# Nanobody mutations against a bacterial nucleotidyl transferase domain protein

The target was a bacterial polymerase nucleotidyl transferase domain-containing protein, possibly represented here by a single domain. Its site was a largely hydrophobic helical surface with adjoining loops. All structures and binding effects described here were calculated, not measured.

Target sequence: MLSLNIDRKSLEKICKDNQVEFLGVFGSVARGEDKPESDVDLLVRFAPDSRGGLFQLVIMESDLELLLGRKVDLLTEGFLSKYFRDEVVAEAKPIYVKTE

Starting nanobody (VHH) sequence: QVQLQESGGGLEQAGDSLRLSCAASGLTGSDVDSGWFRQAPGKEREFVAYISDDSSVTYYTNSVKGRFTISRDNAKNTVYLQMNSLKPEDTAVYYCAREAYYEGGYGYSSEDYWGQGTQVTVSS

This is the structural model for those sequences.
Amino acid sequence: MLSLNIDRKSLEKICKDNQVEFLGVFGSVARGEDKPESDVDLLVRFAPDSRGGLFQLVIMESDLELLLGRKVDLLTEGFLSKYFRDEVVAEAKPIYVKTE
Amino acid sequence: QVQLQESGGGLEQAGDSLRLSCAASGLTGSDVDSGWFRQAPGKEREFVAYISDDSSVTYYTNSVKGRFTISRDNAKNTVYLQMNSLKPEDTAVYYCAREAYYEGGYGYSSEDYWGQGTQVTVSS
């Protein structure tokens, strides 16, 4: 169970506005090892028809920082080193999944 | 092939204003999402401001809201950053960036275009 206090309506709006298919927590927060000042590591996967790109990622990160009240590192699978990708994907705990 | 050139940096005192320009060449006919980043000594590059391809959307990092304004002139293929009420904390190399389209829609593109940077120094 994640220790984050998340306004679910705001989170869903951010994710829908950004065409997110999956958003998950990994790293210290996912392992329950975080401190109040720890960064929140988030893994995002966008829908195939999303434009994607640099500014979408940095703006969404900024919006999530405001929502969570903590610094956020927002990463895609493609940004992860191949040495860590499988581990991060396996560790990630979903906080948003697009419903189908 | 796109080349971005920043200009307008310099040494200012706290409270002064400065306008940065980012002129693009080699890119034909297309407005693209653009923005500014900055990197202070010993720190990672951080996002500053964004403007959409049609200028209808702007976004700023919290530390510059109300002081900085991003704008664009598509006829000159140039993006600007008006920096008012400068603080010593604004001291950094400022980079402009233009987004390359990333096929597949799965996040950032390694082919995004970056300028060489212009130094802004603000003394107290």
């Amino acid at each position: 169970m994640l220790s984050l206090n998340i306004d679910r309506k705001s989170l869903e709006k951010i994710c829908k506005d950004n065409q997110v298919e999956f958003l998950g927590v990994f790293g210290s927060v996912a392992r329950g090892e975080d401190k109040p000042e720890s960064d929140v590591d988030l893994l995002v996967r966008f829908a195939p028809d999303s434009r994607g790109g640099l500014f979408q990622l940095v703006i969404m990160e900024s919006d999530l920082e405001l929502l969570l009240g903590r610094k956020v590192d927002l990463l895609t699978e493609g940004f992860l080193s191949k040495y860590f990708r499988d581990e991060v994907v396996a560790e990630a705990k979903p906080i948003y999944v697009k419903t189908e | 092939q796109v080349q971005l050139q920043e200009s307008g940096g310099g040494l200012e005192q706290a409270g002064d204003s400065l306008r940065l320009s980012c002129a693009a060449s080699g890119l034909t006919g297309s407005d693209v999402d653009s923005g500014w980043f900055r990197q202070a000594p010993g720190k990672e590059r951080e996002f500053v401001a964004y403007i959409s391809d049609d200028s209808s959307v702007t976004y700023y990092t919290n530390s510059v809201k109300g002081r900085f304004t991003i704008s664009r002139d598509n006829a000159k293929n140039t993006v600007y950053l008006q920096m008012n009420s400068l603080k010593p904390e604004d001291t950094a190399v400022y980079y402009c960036a233009r987004e390359a389209y990333y096929e597949g829609g799965y996040g950032y593109s390694s082919e995004d275009y970056w300028g060489q940077g212009t130094q802004v120094t603000v003394s107290s």

Numbering runs sequentially along each chain, and residues belong to the nanobody unless marked as the target's. Initially, framework residues Phe37, Phe47 and Trp114 together covered target Leu54, Phe55 and Val58. In CDR2, Tyr50 and Tyr59 met target Ile59, while CDR3 reached target Pro48, Gly53 and Phe79. Each round was compared with the current lead, beginning with this design.

## Round 1: G35D+Y106D+Y108T

G35D+Y106D+Y108T underperformed in silico. Tyr106 had rested on target Pro48, and Tyr108 on target Leu54 and Phe79, while Gly35 in CDR1 grazed target Phe55. The variant had no reliable pose, but losing aromatic rings and placing a charge beside a hydrophobic surface were both plausible costs.

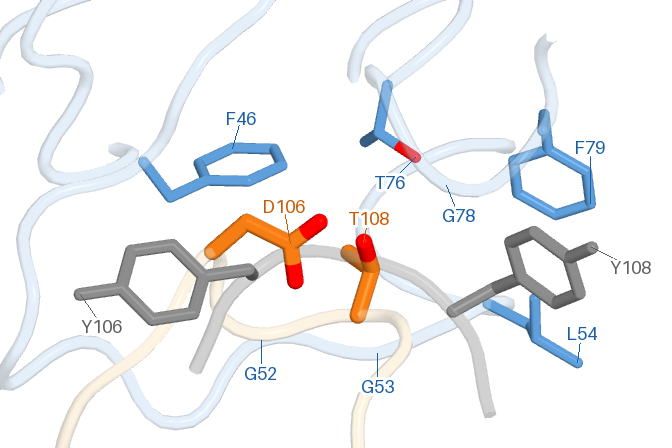
Y108T and Y106D are shown near target Leu54 and Phe79, with old side chains gray, new ones orange and target residues blue. Only one of the repeated predictions is pictured each time, with dashes for its possible hydrogen bonds; the text counts only contacts that most of the models share.

## Round 2: G35I+Y50A+Y106L

G35I+Y50A+Y106L was predicted to be deleterious. Alanine removed the Tyr50 ring that had covered target Phe55 and Ile59, and isoleucine added bulk where Gly35 had none. Leu106 remained hydrophobic, but without a credible pose its fit against target Pro48 was unknown.

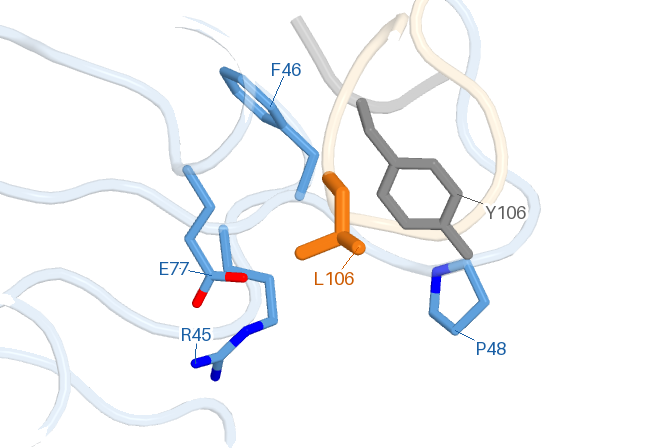
Y106L is shown with target Arg45, Phe46, Pro48 and Glu77.

## Round 3: G35I+G105L+G107L

The combination G35I+G105L+G107L underperformed in silico and gave no dependable pose. In CDR3, Gly105 had skimmed target Ser50 to Gly52, and Gly107 had formed a backbone hydrogen bond with target Gly53. Glycine permits close approaches and unusual turns, which the larger residues may have prevented.

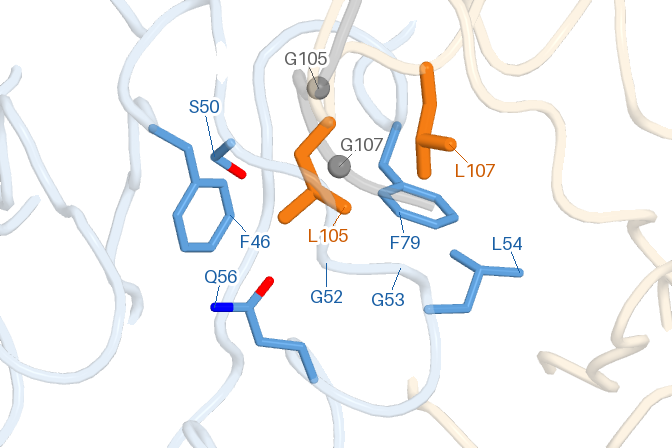
G105L and G107L are shown near target Ser50, Gly52 and Gly53.

## Round 4: Y50W+G104F+Y106V

A deleterious effect was predicted for Y50W+G104F+Y106V. Tryptophan enlarged the ring facing target Phe55 and Ile59, while the CDR3 mutations redistributed bulk around target Pro48, which Tyr106 had contacted and Gly104 only brushed. The pose was too uncertain to identify a cause.

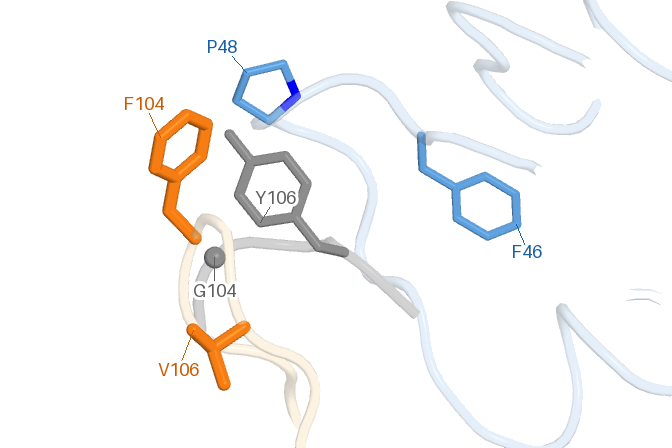
Y106V and G104F are overlaid on the earlier pose beside target Phe46 and Pro48.

## Round 5: D33N+G35L+G104P

D33N+G35L+G104P underperformed the current lead in silico. Asp33 and Gly35 had lain at the edge of target Phe55, and Gly104 near target Pro48. No convincing pose emerged to separate the effects of lost charge, added bulk and proline's rigid backbone.

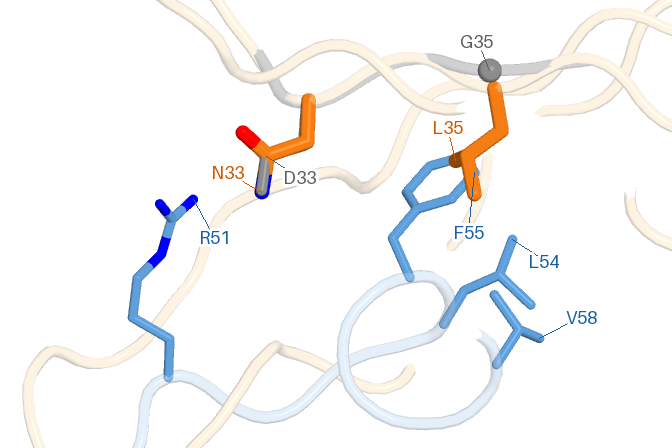
G35L and D33N are overlaid on the earlier pose near target Arg51, Leu54 and Phe55.

## Round 6: D112N

D112N was predicted to be strongly beneficial and became the current lead. This CDR3 position lay against target Leu54 both before and after, but the pose shifted and Glu99 gained a hydrogen bond to the backbone of target Phe55. Tyr108 now rested on target Arg51, and Tyr106 had no lasting contact. A neutral amide may have suited the neighboring leucine better than a carboxylate in this setting, although the gain could also have come from the rearrangement.

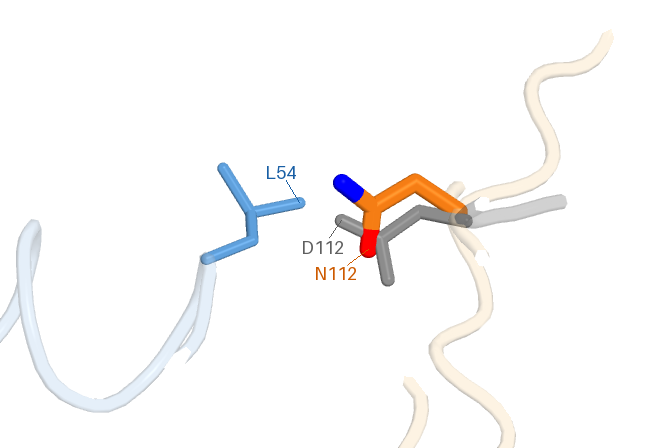
D112N is shown beside target Leu54.

## Round 7: G35I+Y50V+S110H

In silico, G35I+Y50V+S110H underperformed by a wide margin, with no reliable pose. Ser110 in CDR3 had made no persistent contact, so suspicion fell more on crowding at position 35 and on losing Tyr50's reach across target Phe55 and Ile59.

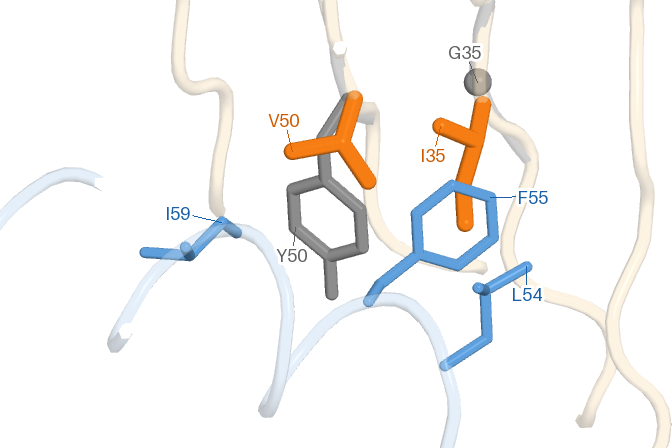
Y50V and G35I are overlaid on the earlier pose near target Leu54, Phe55 and Ile59.

## Round 8: S34T+E99R+Y108F

S34T+E99R+Y108F was predicted to be highly deleterious, and its pose was unresolved. Glu99 in CDR3 had nestled against target Gly53 to Phe55, hydrogen bonding to the backbone of the leucine and phenylalanine. Arginine cannot replace a carboxylate as an acceptor for backbone NH groups, making it a likely liability. Ser34, grazing target Phe55, and Tyr108, on target Arg51, changed more conservatively.

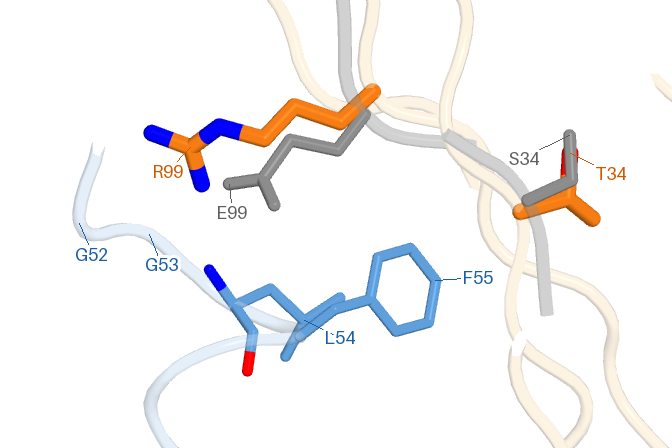
E99R and S34T are overlaid on the earlier pose beside target Gly52 through Phe55.

## Round 9: Y108F

Alone, Y108F was predicted to be neutral and was not retained. Phenylalanine lay against target Arg51 as tyrosine had, suggesting that the hydroxyl was dispensable. This pointed to the other mutations as the source of the loss in round 8.

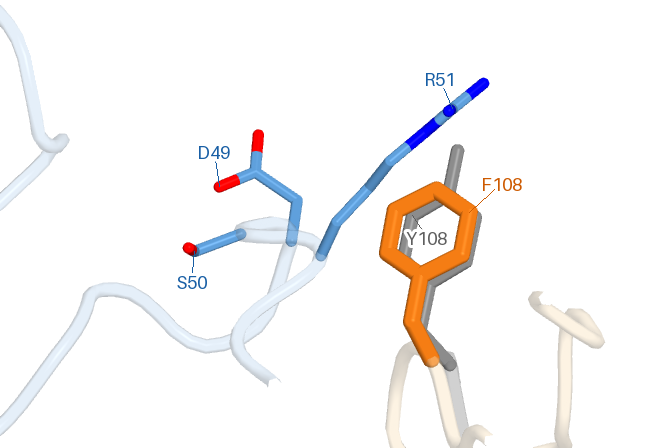
Y108F is shown with target Asp49, Ser50 and Arg51.

## Round 10: G35T+A97K+Y108F

G35T+A97K+Y108F greatly underperformed in silico, yielding no credible pose. Since Y108F had been tolerated, the likelier causes were at Gly35 and Ala97, small residues bordering target Phe55. Ala97, at the base of CDR3, also approached target Leu54, an unfavorable setting for a long, charged lysine.

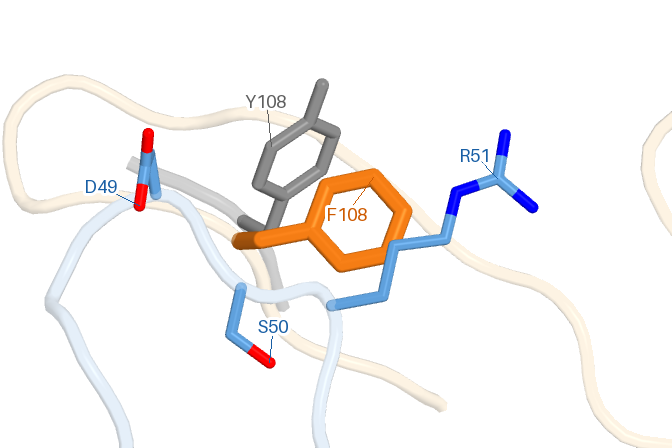
Y108F is overlaid on the earlier pose near target Asp49, Ser50 and Arg51.

## Round 11: Y59R+E99R+S110H

The prediction for Y59R+E99R+S110H was strongly deleterious. Tyr59 had lain on target Ile59 and Ser62 and hydrogen bonded to target Asp63. Arginine might in principle have paired with that aspartate, but no dependable pose formed. Glu99's backbone-binding carboxylate was also removed, while Ser110 had no stable contact to lose.

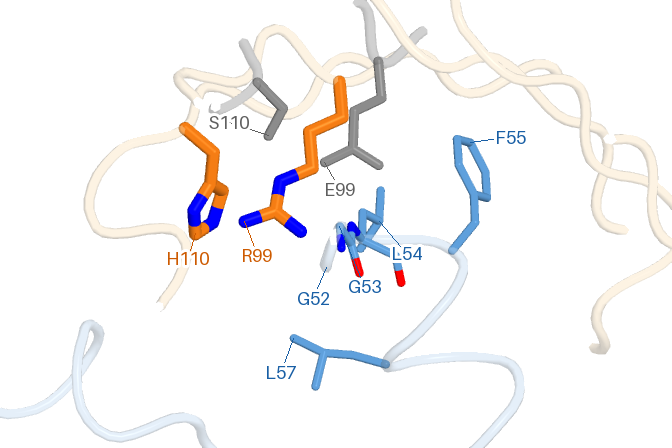
E99R and S110H are shown near target Gly53, Leu54, Phe55 and Leu57.

## Round 12: D33E+Y101F+Y106G

D33E+Y101F+Y106G outperformed the current lead in silico and replaced it. Glu33 kept the contact with target Phe55. In CDR3, Phe101 stayed on target Arg51 and reached target Gly53, giving up tyrosine's hydrogen bond to the target Gly52 backbone. Position 106 remained disengaged.

Elsewhere, Asp31 gained a salt bridge with target Arg51, and Asn62 lost contact with target Leu66. The new charge pairing may have helped, but no single mutation could be credited.

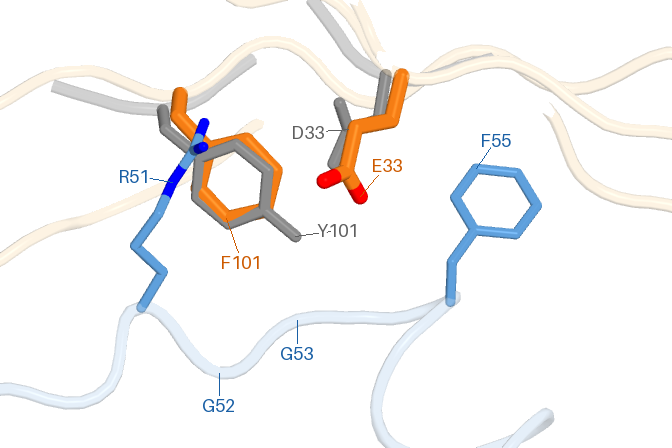
Y101F and D33E are shown with target Arg51, Gly52, Gly53 and Phe55.

## Round 13: S55G+V57S+G104I

S55G+V57S+G104I was predicted to be beneficial and was carried forward as the current lead. Neither the CDR2 positions 55 and 57 nor CDR3 position 104 made sustained target contact, before or after, so the effect was presumably indirect. Phe47 gained contact with target Phe55, and Tyr59 a hydrogen bond to target Ser62. Meanwhile, Glu99 lost its bond to the target Phe55 backbone, and Phe101 left target Gly53.

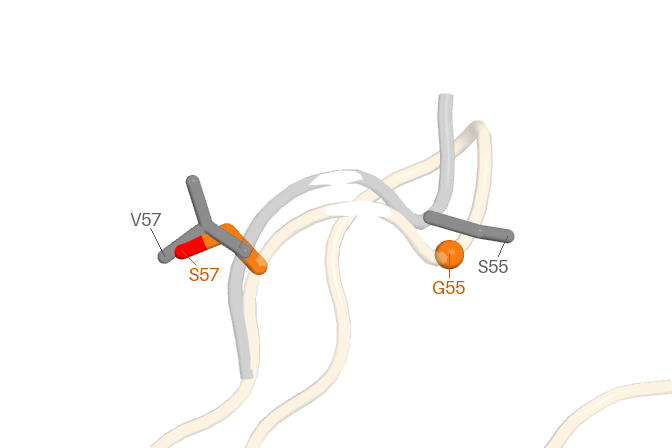
S55G and V57S are shown, with no target residue near enough to draw.

## Round 14: N112D

The reversion N112D was predicted to be neutral, and Asn112 was kept. Aspartate only brushed target Leu54, where asparagine had sat more closely. The large advantage seen in round 6 therefore depended on context, perhaps because the later mutations now supported the pose.

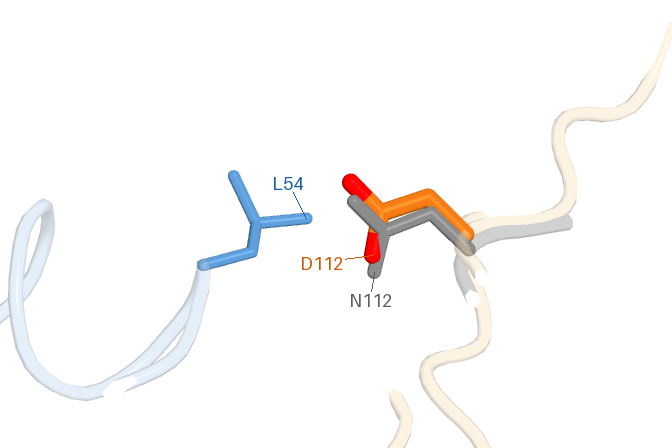
N112D is shown beside target Leu54.

## Round 15: D31R+E33D+N112D

D31R+E33D+N112D underperformed in silico. Both Asp31 and Glu33 in CDR1 had formed salt bridges with target Arg51. Asp33 preserved its bridge and its contact with target Phe55, and Asp112 still met target Leu54. Arg31, however, put a positive charge beside target Arg51, making repulsion the most plausible explanation.

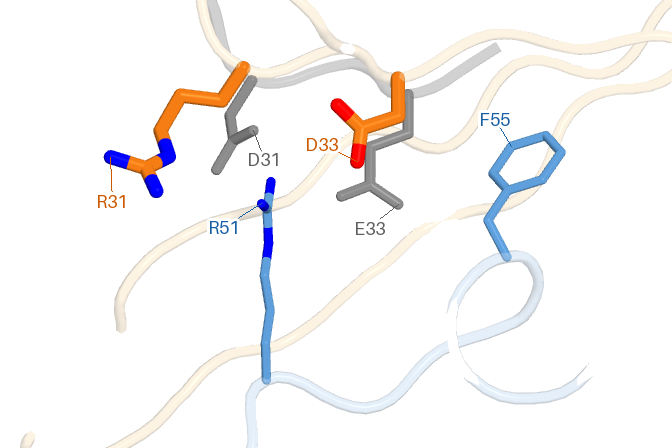
E33D and D31R are shown with target Arg51 and Phe55.

## Round 16: Y59F+E99K+Y108W

A severely deleterious effect was predicted for Y59F+E99K+Y108W, which had no trustworthy pose. Phe59 lacked the hydroxyl available for hydrogen bonding to target Ser62 and Asp63. Lys99 reversed the charge beside the target Leu54 backbone, and Trp108 enlarged the ring that had faced target Arg51. Any of these could have contributed.

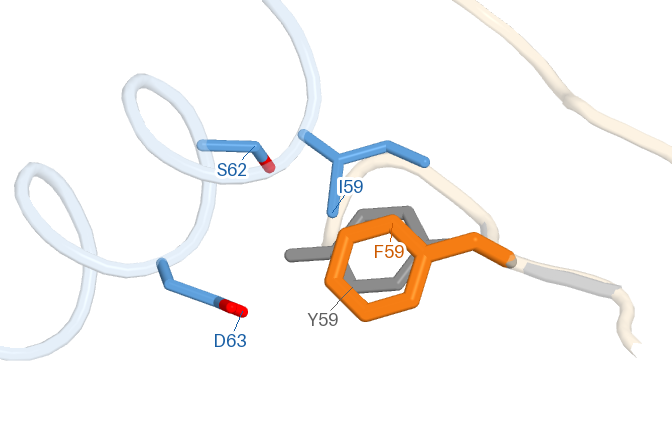
Y59F is overlaid on the earlier pose near target Ile59, Ser62 and Asp63.

## Round 17: Y50S+Y59H+F101Q

Y50S+Y59H+F101Q underperformed markedly in silico. Ser50 still touched target Phe55 but no longer target Ile59. His59 retained only target Ile59, losing the hydrogen bonds to target Ser62 and Asp63, while Gln101 stayed on target Arg51. The CDR1 salt bridges and Glu99's backbone bond also disappeared, suggesting that the smaller side chains had loosened the whole interface.

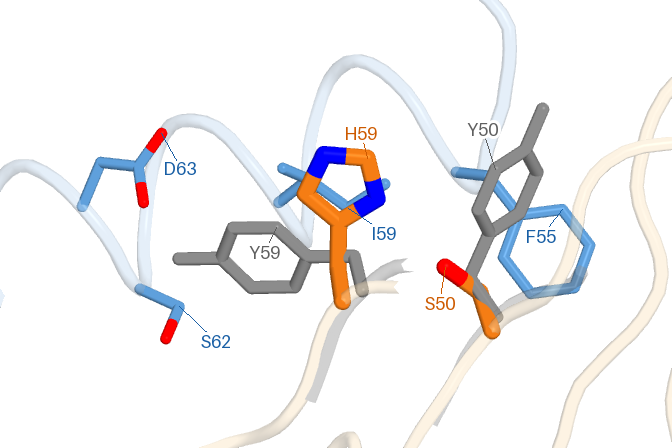
Y59H and Y50S are shown with target Phe55, Ile59, Ser62 and Asp63.

## Round 18: Y59L

Y59L by itself was predicted to be strongly deleterious. Leucine lay against target Val58, Ile59 and Ser62 but could not reproduce tyrosine's hydrogen bonds to target Ser62 and Asp63. Phe47 also lost contact with target Phe55 and Ile59. Hydrophobicity alone appeared insufficient at this boundary between nonpolar and polar surface.

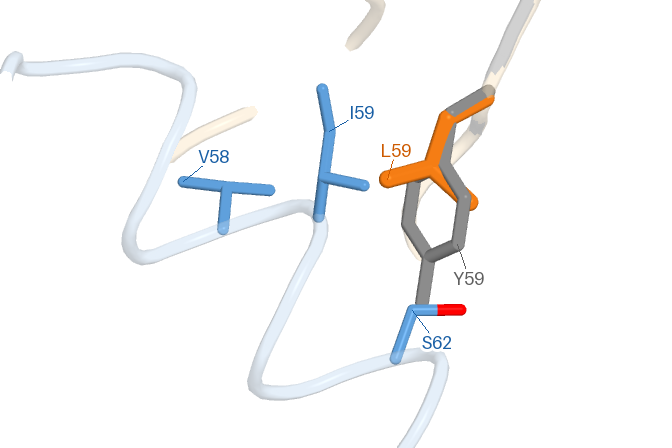
Y59L is shown near target Val58, Ile59 and Ser62, with the previous nanobody overlaid on the new pose.

## Round 19: S34N+G35E+F101L

In silico, S34N+G35E+F101L fell far short of the current lead and produced no reliable pose. Larger polar side chains replaced Ser34 and Gly35 at the edge of target Phe55, and leucine replaced the ring on target Arg51. Burying glutamate beside a hydrophobic residue was one possible cost.

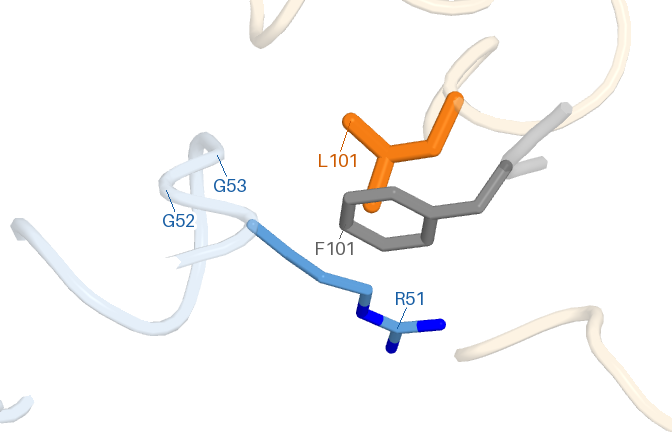
F101L is overlaid on the earlier pose near target Arg51, Gly52 and Gly53.

## The final design

The best design came from round 13 and carried D33E+S55G+V57S+Y101F+G104I+Y106G+D112N. It far outperformed the starting nanobody in silico, although its modelled interface was only moderately certain.

Final sequence: QVQLQESGGGLEQAGDSLRLSCAASGLTGSDVESGWFRQAPGKEREFVAYISDDGSSTYYTNSVKGRFTISRDNAKNTVYLQMNSLKPEDTAVYYCAREAFYEIGGGYSSENYWGQGTQVTVSS

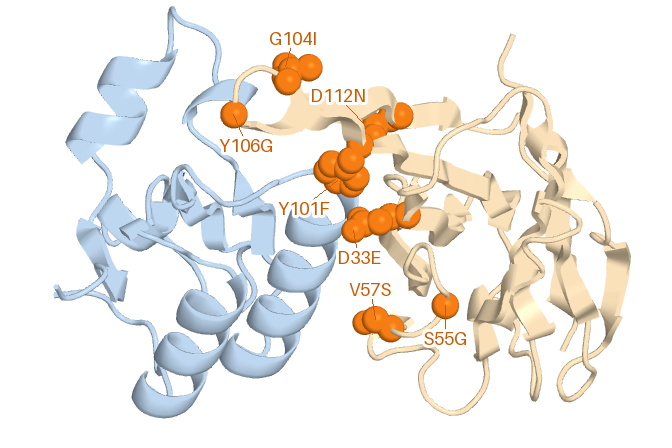
The final complex is shown with the target pale blue, the nanobody pale orange and the side chains changed from the start as orange spheres.

## What the predictions favored

The predictions favored aromatic coverage of target Leu54, Phe55, Val58 and Ile59, supplied by Phe37, Phe47, Tyr50 and Trp114, although the framework residues were never varied. Tyr59 was the best-supported requirement, combining a ring against target Ile59 with hydrogen bonds to target Ser62 and Asp63.

Around this core, the models favored carboxylates: Glu99 at the target Leu54 backbone, and Asp31 and Glu33 at target Arg51. Framework Glu44 also paired with target Lys71. Rings at positions 101 and 108 lay against target Arg51, with either tyrosine or phenylalanine serving at 108. Asn112 suited target Leu54, though aspartate did about as well in the final background.

The predictions argued against replacing Tyr59, enlarging Gly35, exchanging Tyr50, or placing positive charge at positions 31, 97 or 99. Only the Tyr59 warning rested on an isolated mutation, and the rest were inferred from combinations.